# Editing a nanobody against an Alteromonadaceae phosphopantetheine-binding protein

Target sequence: MERQKTFERLVQALGDAMNLPDVEISENTKLVDDLEADSVDFATILMELEEVFEIEIPDNTGEKISDATLGQITDFILKLKHEA

Starting nanobody (VHH, 120 residues): QVQLQESGGGLVQAGGSLRLSCAASGSISGYLETGWYRQAPGKEREFVAGIDKFRMIMYADSVKGRFTISRDNDTVYLQMNSLKPEDTAVYYCAATRPVPGSLRDHEYYWGQGTQVTVSS

Co-folded model of the target and the binder:
């Protein structure tokens, strides 16, 4: 339940921060490769996630999640929320 | 506001290399992205390479495999290898942040530009 709600909020934040291509969005969707986020989109999304989920995202996160799926990003958000 | 100053431009033969530097007066860690754009005479300014605050790196297709962007504190570098005459342009450093109250609108802060000329 928390994970599904977190995923849904992630997808909403993506739609608020960028124009999404006409593709099916799932946990297996890759933020950069499938949704074609550029570096400004990427940074904007992460800053929105910090506000929405009240977390602090590390400065080197881009190197870790540049090829991540939305499911992996959801799990990353949950980890940060529980470590706060 | 950040003030940006480029250096490292010049004249080089095709196949050669140049390293551009962009020094910031102040911290660039508060900006979404710092990157490089270029503009050739009679053409629109185009994106070359960018590195954001979370260290996501992107390149224009025309420079992938030849150019490398990096950041060390408040200095951003562009290593340009295997240069071609088509790379001749004024190269601008830019820092980007969102317009207050908007997720999609962005403000760009530009340096003065540095000329790169690649002779055949």
């Amino acid at each position: 339940m928390e994970r599904q709600k977190t995923f849904e909020r992630l997808v909403q934040a993506l739609g608020d921060a960028m124009n999404l291509p006409d593709v099916e969005i799932s946990e297996n969707t890759k933020l950069v490769d499938d949704l074609e986020a550029d570096s400004v989109d990427f940074a904007t999304i992460l800053m929105e996630l910090e506000e929405v989920f009240e977390i602090e995202i590390p400065d080197n996160t881009g190197e870790k999640i540049s090829d991540a799926t939305l499911g992996q990003i959801t799990d990353f958000i949950l980890k940060l929320k529980h470590e706060a | 506001q950040v003030q940006l100053q480029e250096s490292g431009g010049g004249l080089v033969q095709a196949g050669g290399s140049l390293r551009l530097s962009c020094a910031a007066s102040g911290s660039i860690s508060g900006y979404l992205e710092t990157g490089w754009y270029r503009q050739a005479p009679g053409k629109e300014r185009e994106f070359v390479a960018g590195i954001d605050k979370f260290r996501m790196i992107m390149y224009a297709d025309s420079v992938k495999g030849r150019f490398t962007i990096s950041r060390d504190n408040d200095t951003v570098y562009l290593q340009m290898n295997s240069l071609k005459p088509e790379d001749t342009a004024v190269y601008y450093c830019a820092a980007t942040r969102p317009v207050p109250g908007s997720l999609r609108d962005h403000e760009y802060y530009w340096g003065q530009g540095t000329q790169v000329t690649v002779s055949s």

The site on the phosphopantetheine-binding protein is mostly helical, spanning parts of Ala13–Asn19, Val32–Glu50 and Ile57–Glu63. It mixes hydrophobic side chains, such as Val40, Leu46 and Met47, with many acidic ones. All structures and effects on binding described here are computed judgments, not measurements.

Both chains are numbered sequentially, without an antibody numbering scheme. Edited residues belong to the binder. Each design is compared with the working design, the best so far. Initially this is the starting nanobody, which has no reliable modelled position on the target and thus no assignable contacts.

## Design 1: Arg104Lys

In CDR3, Arg104 becomes lysine, keeping its positive charge. Predicted binding is essentially unchanged. The pose stays uncertain, and the edit is not kept.

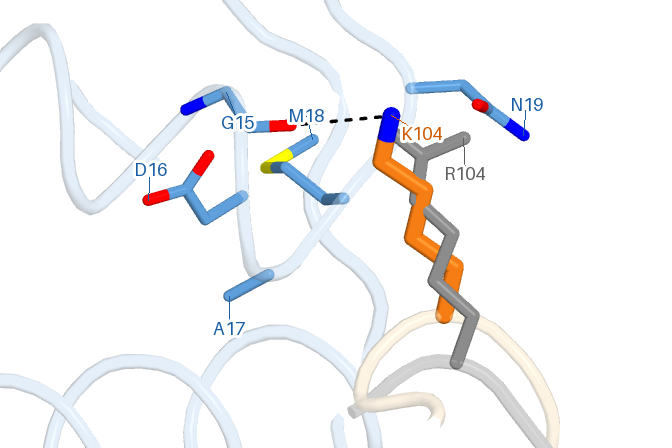
Arg104Lys near target Gly15–Asn19, with the old side chain gray, the new one orange and target residues blue. Each close-up shows one of several predicted models, with close polar atoms joined by dashes; the text goes by what most predictions agree on, which may be fewer bonds.

## Design 2: Asp52Thr

Threonine replaces Asp52 in CDR2, removing a negative charge. The edit is predicted to leave binding about the same. No clear pose emerges, and Asp52 stays.

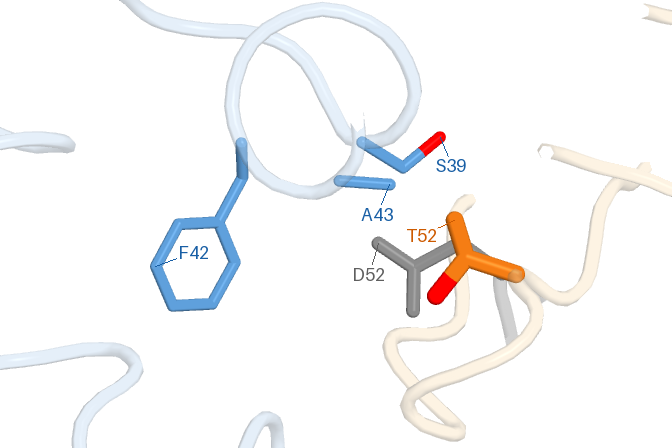
Asp52Thr with target Ser39, Phe42 and Ala43.

## Design 3: Arg55His

CDR2 Arg55 becomes the shorter, mostly neutral histidine. The prediction shows no real change in binding. Placement remains unresolved, and the edit is set aside.

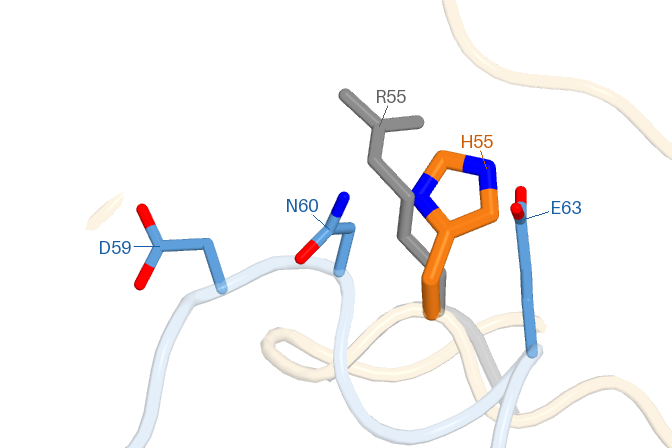
Arg55His with target Asp59, Asn60 and Glu63.

## Design 4: Phe54Met, Arg55Ser, Met56Tyr, Arg104Phe

Three consecutive CDR2 residues change along with CDR3 Arg104, removing two positive charges. Together the edits are predicted to diminish binding and are dropped. Losing arginines may be unhelpful against an acidic target, but no dependable contacts support that inference.

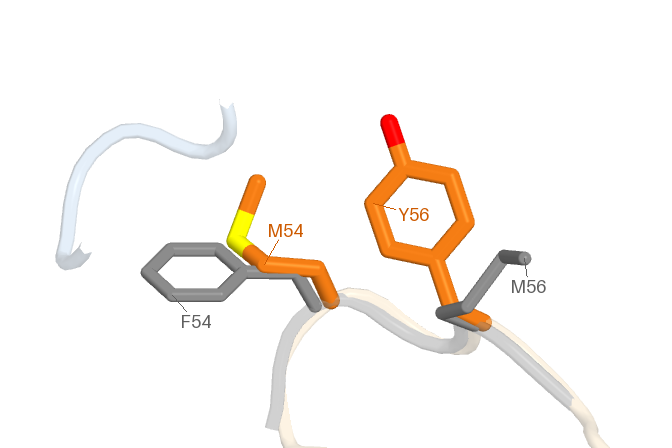
Phe54Met and Met56Tyr, with the old binder laid onto the new pose and no target residue close enough to draw.

## Design 5: Leu32Trp, Glu33Ala, Leu103Ile

CDR1 gains a bulky ring and loses a carboxylate, while CDR3 Leu103 becomes its isomer. Diminished binding is predicted, so none is retained. The pose is too uncertain to suggest a cause.

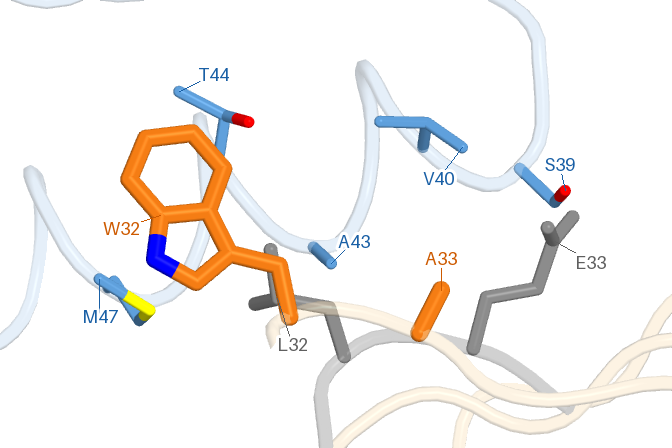
Leu32Trp and Glu33Ala with target Ser39, Val40, Ala43, Thr44 and Met47.

## Design 6: Asp52Glu, Phe54His, Arg55Lys, His106Gln

Three CDR2 residues and CDR3 His106 receive polar or charged replacements. This combination is predicted to diminish binding and is discarded. It yields no trustworthy contacts to interpret.

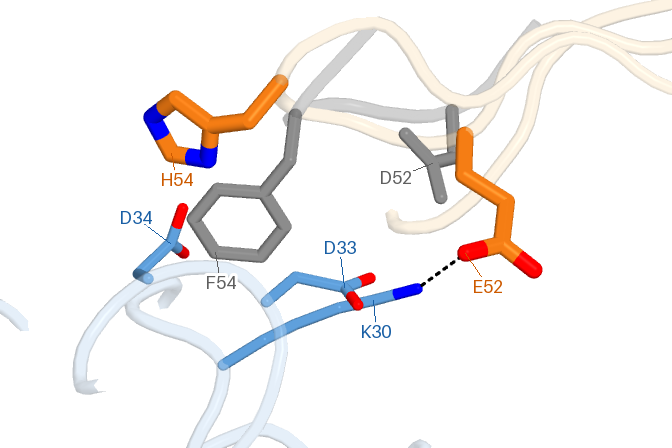
Phe54His and Asp52Glu near target Lys30, Asp33 and Asp34, with the old binder laid onto the new pose.

## Design 7: Leu103Asp

A carboxylate replaces the hydrophobic side chain of CDR3 Leu103. The edit is predicted to diminish binding, and leucine stays. Repulsion from the acidic target is plausible, although the pose remains unsettled.

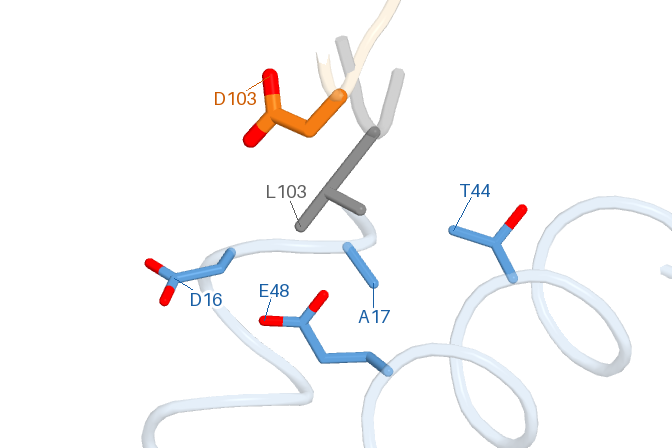
Leu103Asp with target Asp16, Ala17, Thr44 and Glu48.

## Design 8: Leu32Phe, Asp52Asn, Arg55Leu, Arg104Asn

CDR1 Leu32 becomes aromatic, and three charged residues in CDR2 and CDR3 become neutral. Predicted binding diminishes, and the set is dropped. With four edits and no reliable pose, none can be singled out.

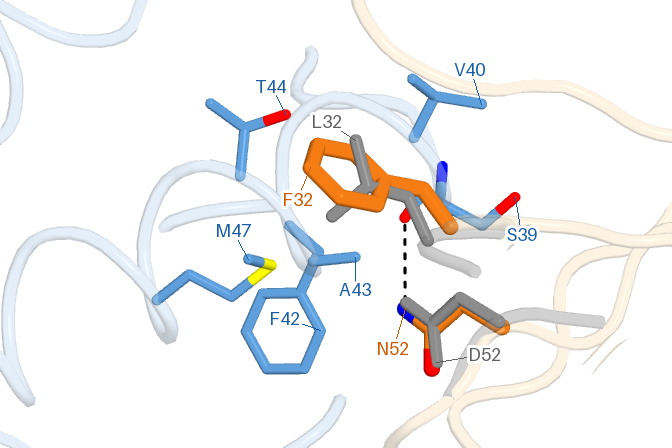
Leu32Phe and Asp52Asn with target Ser39, Val40, Phe42, Ala43, Thr44 and Met47.

## Design 9: Thr96Met

Near the start of CDR3, Thr96 becomes the longer, flexible methionine. This is predicted to diminish binding, for reasons the uncertain pose does not reveal. The starting nanobody remains the working design.

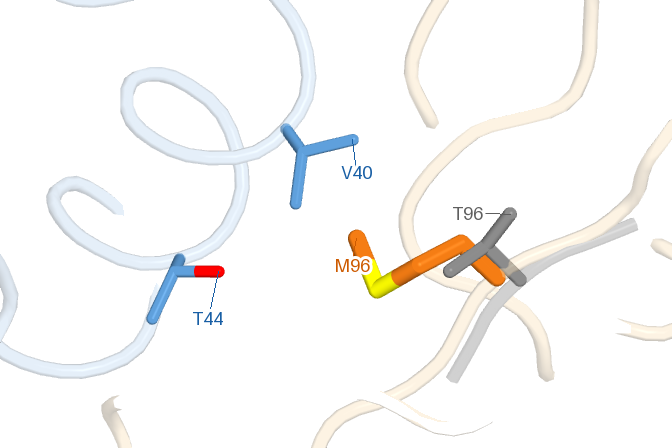
Thr96Met with target Val40 and Thr44.

## Design 10: Leu32Val, Phe54Tyr, Pro98Ser

CDR1 Leu32 shrinks, CDR2 Phe54 gains a hydroxyl, and CDR3 loses a rigid proline. The three edits are predicted to boost binding and enter the working design.

A defined pose now appears. Tyr54 lies against target Ala43, Leu46, Met47 and Ile57, hydrogen-bonds to Glu50, and forms a backbone-to-backbone hydrogen bond with Gly62. Val32 grazes target Val40, Ala43, Thr44 and Met47, and Ser98 brushes Thr44. Tyrosine plausibly suits a hydrophobic patch with an acidic rim, offering both a ring and a hydrogen-bond donor, but its contribution is not isolated.

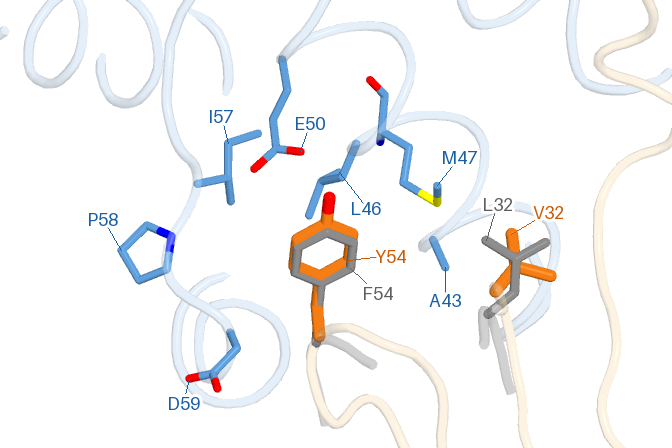
Phe54Tyr and Leu32Val with target Ala43, Leu46, Met47, Glu50 and Ile57–Asp59.

## Design 11: Asp52Asn

CDR2 Asp52, which rests against target Ser39 and Ala43, becomes its amide counterpart. A boost in binding is predicted, and the edit is carried forward.

Asn52 keeps both contacts and adds a hydrogen bond to the backbone of target Ser39. The amide probably helps by donating a hydrogen bond, which a charged aspartate cannot, while removing charge near an acidic surface. The same edit appears in design 8, where different accompanying residues may mask its value.

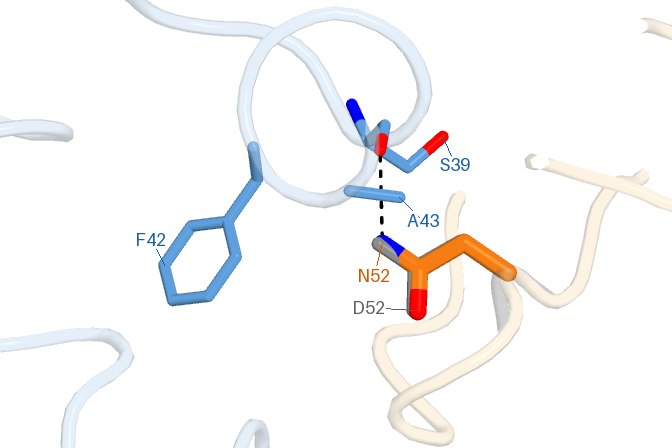
Asp52Asn with target Ser39, Phe42 and Ala43.

## Design 12: Lys53Trp, Arg55Trp, Ser98Glu

In CDR2, Lys53 contacts target Met47, and Arg55 contacts Asp59 and Asn60. Both become tryptophan, while Ser98, just touching target Thr44, becomes glutamate. The set is predicted to diminish binding sharply and is not kept.

Trp53 still meets Met47, and Trp55 retains only Asp59. Glu98 sits against Thr44, and binder Thr96 gains contact with target Val40. These modest changes do not explain the loss, though the shift toward negative charge may contribute.

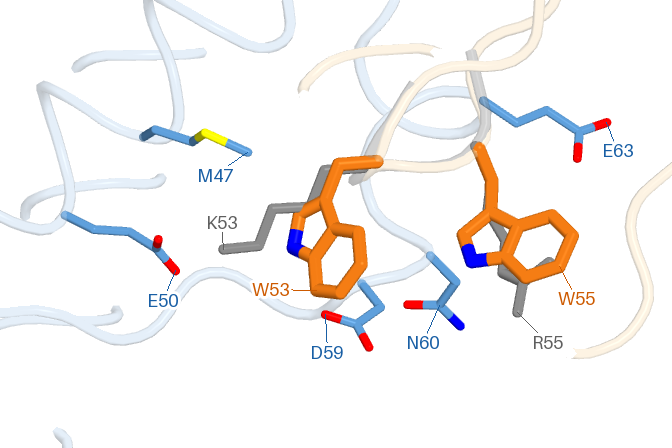
Lys53Trp and Arg55Trp with target Met47, Glu50, Asp59, Asn60 and Glu63.

## Design 13: Gly30Met, Tyr54Ile, Met56Tyr, Met58Asn

CDR1 Gly30 grazes target Met47. In CDR2, Tyr54 fills the hydrophobic patch, Met56 contacts target Ser39 and Phe42, and Met58 contacts Asp38 and Ser39. Replacing all four is predicted to diminish binding greatly, and the working design stands.

The defined pose disappears. Isoleucine lacks tyrosine's ring and hydroxyl, a likely cost, but the other edits could also disrupt the fit.

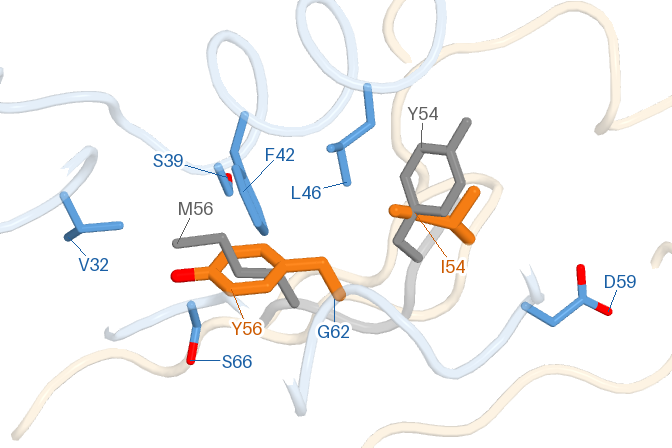
Tyr54Ile and Met56Tyr with target Val32, Ser39, Phe42, Leu46, Asp59, Gly62 and Ser66.

## Design 14: Glu33Leu

CDR1 Glu33 hydrogen-bonds to target Ser39 and lies against Val40. With leucine in its place, predicted binding diminishes steeply, so glutamate stays.

Leu33 keeps the Val40 contact but cannot form the hydrogen bond. Elsewhere, binder Arg55 loses target Asn60, and binder Arg104 loses its bond to the backbone of target Asp16. The Glu33–Ser39 bond therefore seems to help seat the whole nanobody.

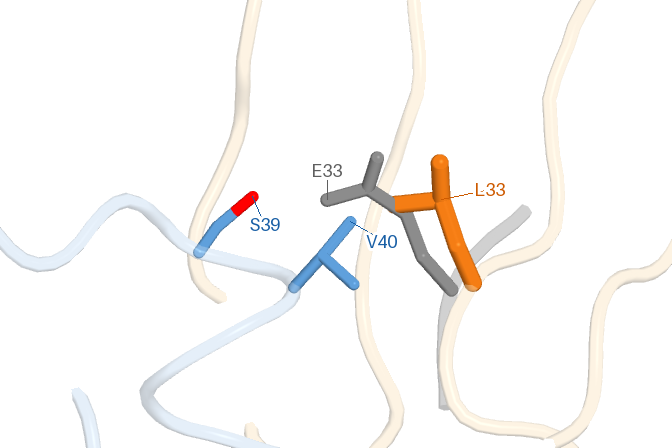
Glu33Leu with target Ser39 and Val40.

## Design 15: Arg55Phe, Thr96Ile, Arg97Glu, Pro100Arg

CDR2 Arg55 contacts target Asp59 and Asn60, whereas CDR3 Thr96, Arg97 and Pro100 make no consistent contact. Changing all four is predicted to boost binding, and the result becomes the working design.

Phe55 keeps only Asp59, and Glu97 and Arg100 make no lasting contact. Ile96 grazes target Val40, against which binder Val32 now settles more firmly. Better hydrophobic cover of Val40 may help, but the contacts explain little and no edit is isolated.

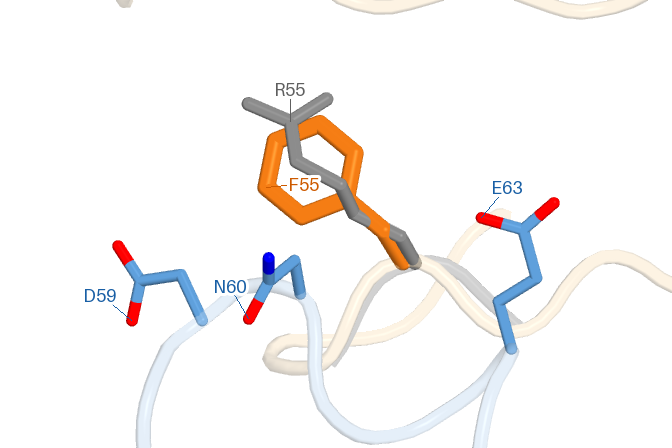
Arg55Phe with target Asp59, Asn60 and Glu63.

## Design 16: Asn52Ser, Tyr54Arg, Ile96Leu, Arg104Lys

Asn52 bonds to the backbone of target Ser39, Tyr54 occupies the hydrophobic patch, and Ile96 brushes target Val40. Arg104 contacts target Ala17 and hydrogen-bonds to Asn19 and the backbones of Gly15, Asp16 and Met18. Replacing all four is predicted to diminish binding severely, and the edits are dropped.

No dependable pose remains. Arginine may fit the hydrophobic patch poorly, and lysine is unlikely to reproduce Arg104's network, but these effects cannot be separated. Arg104Lys may be neutral in design 1 because that background has no settled interface to lose.

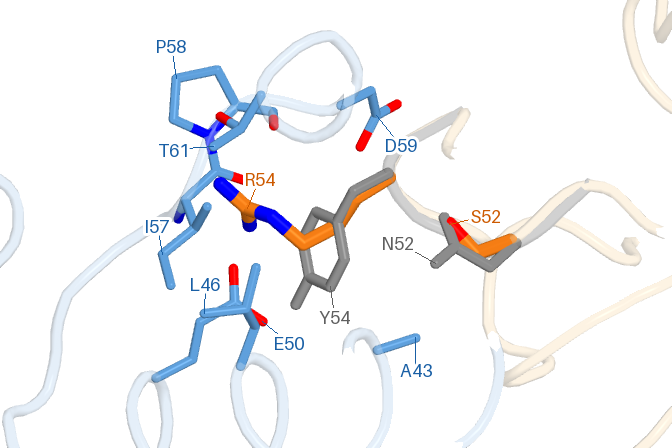
Tyr54Arg and Asn52Ser with target Ala43, Leu46, Glu50, Ile57–Asp59 and Thr61, the variant laid onto the earlier design's pose.

## Final design

Design 15 is the best overall, carrying Leu32Val, Asp52Asn, Phe54Tyr, Arg55Phe, Thr96Ile, Arg97Glu, Pro98Ser and Pro100Arg. It is predicted to bind far better than the starting nanobody, with moderate confidence in the interface.

Final sequence: QVQLQESGGGLVQAGGSLRLSCAASGSISGYVETGWYRQAPGKEREFVAGINKYFMIMYADSVKGRFTISRDNDTVYLQMNSLKPEDTAVYYCAAIESVRGSLRDHEYYWGQGTQVTVSS

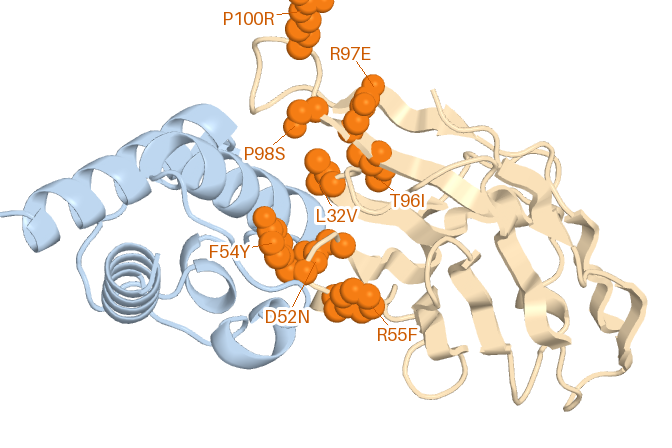
The final complex, with the target pale blue, the binder pale orange and side chains that differ from the start as orange spheres.

## What the target wants from a binder

The predictions favor hydrogen-bonding partners for target Ser39: glutamate at binder position 33 and asparagine at 52, both supported by single edits. They also favor tyrosine at 54, covering target Ala43, Leu46, Met47 and Ile57 while reaching Glu50, although that evidence comes from combined edits.

Around this core, binder Val32 covers target Val40 and Met47, and binder Met56 and Met58 flank target Ser39. In CDR3, Arg104 supplies several hydrogen bonds along target Gly15–Asn19, His106 bonds to target Thr44, and Leu103 lies against target Asp16, Ala17, Thr44 and Glu48.

The predictions argue against leucine at 33, aspartate at 103 beside those acidic residues, and methionine at 96, the last two tested only without a reliable pose. They also discourage replacing several core contacts at once, or pairing tryptophans at 53 and 55 with glutamate at 98.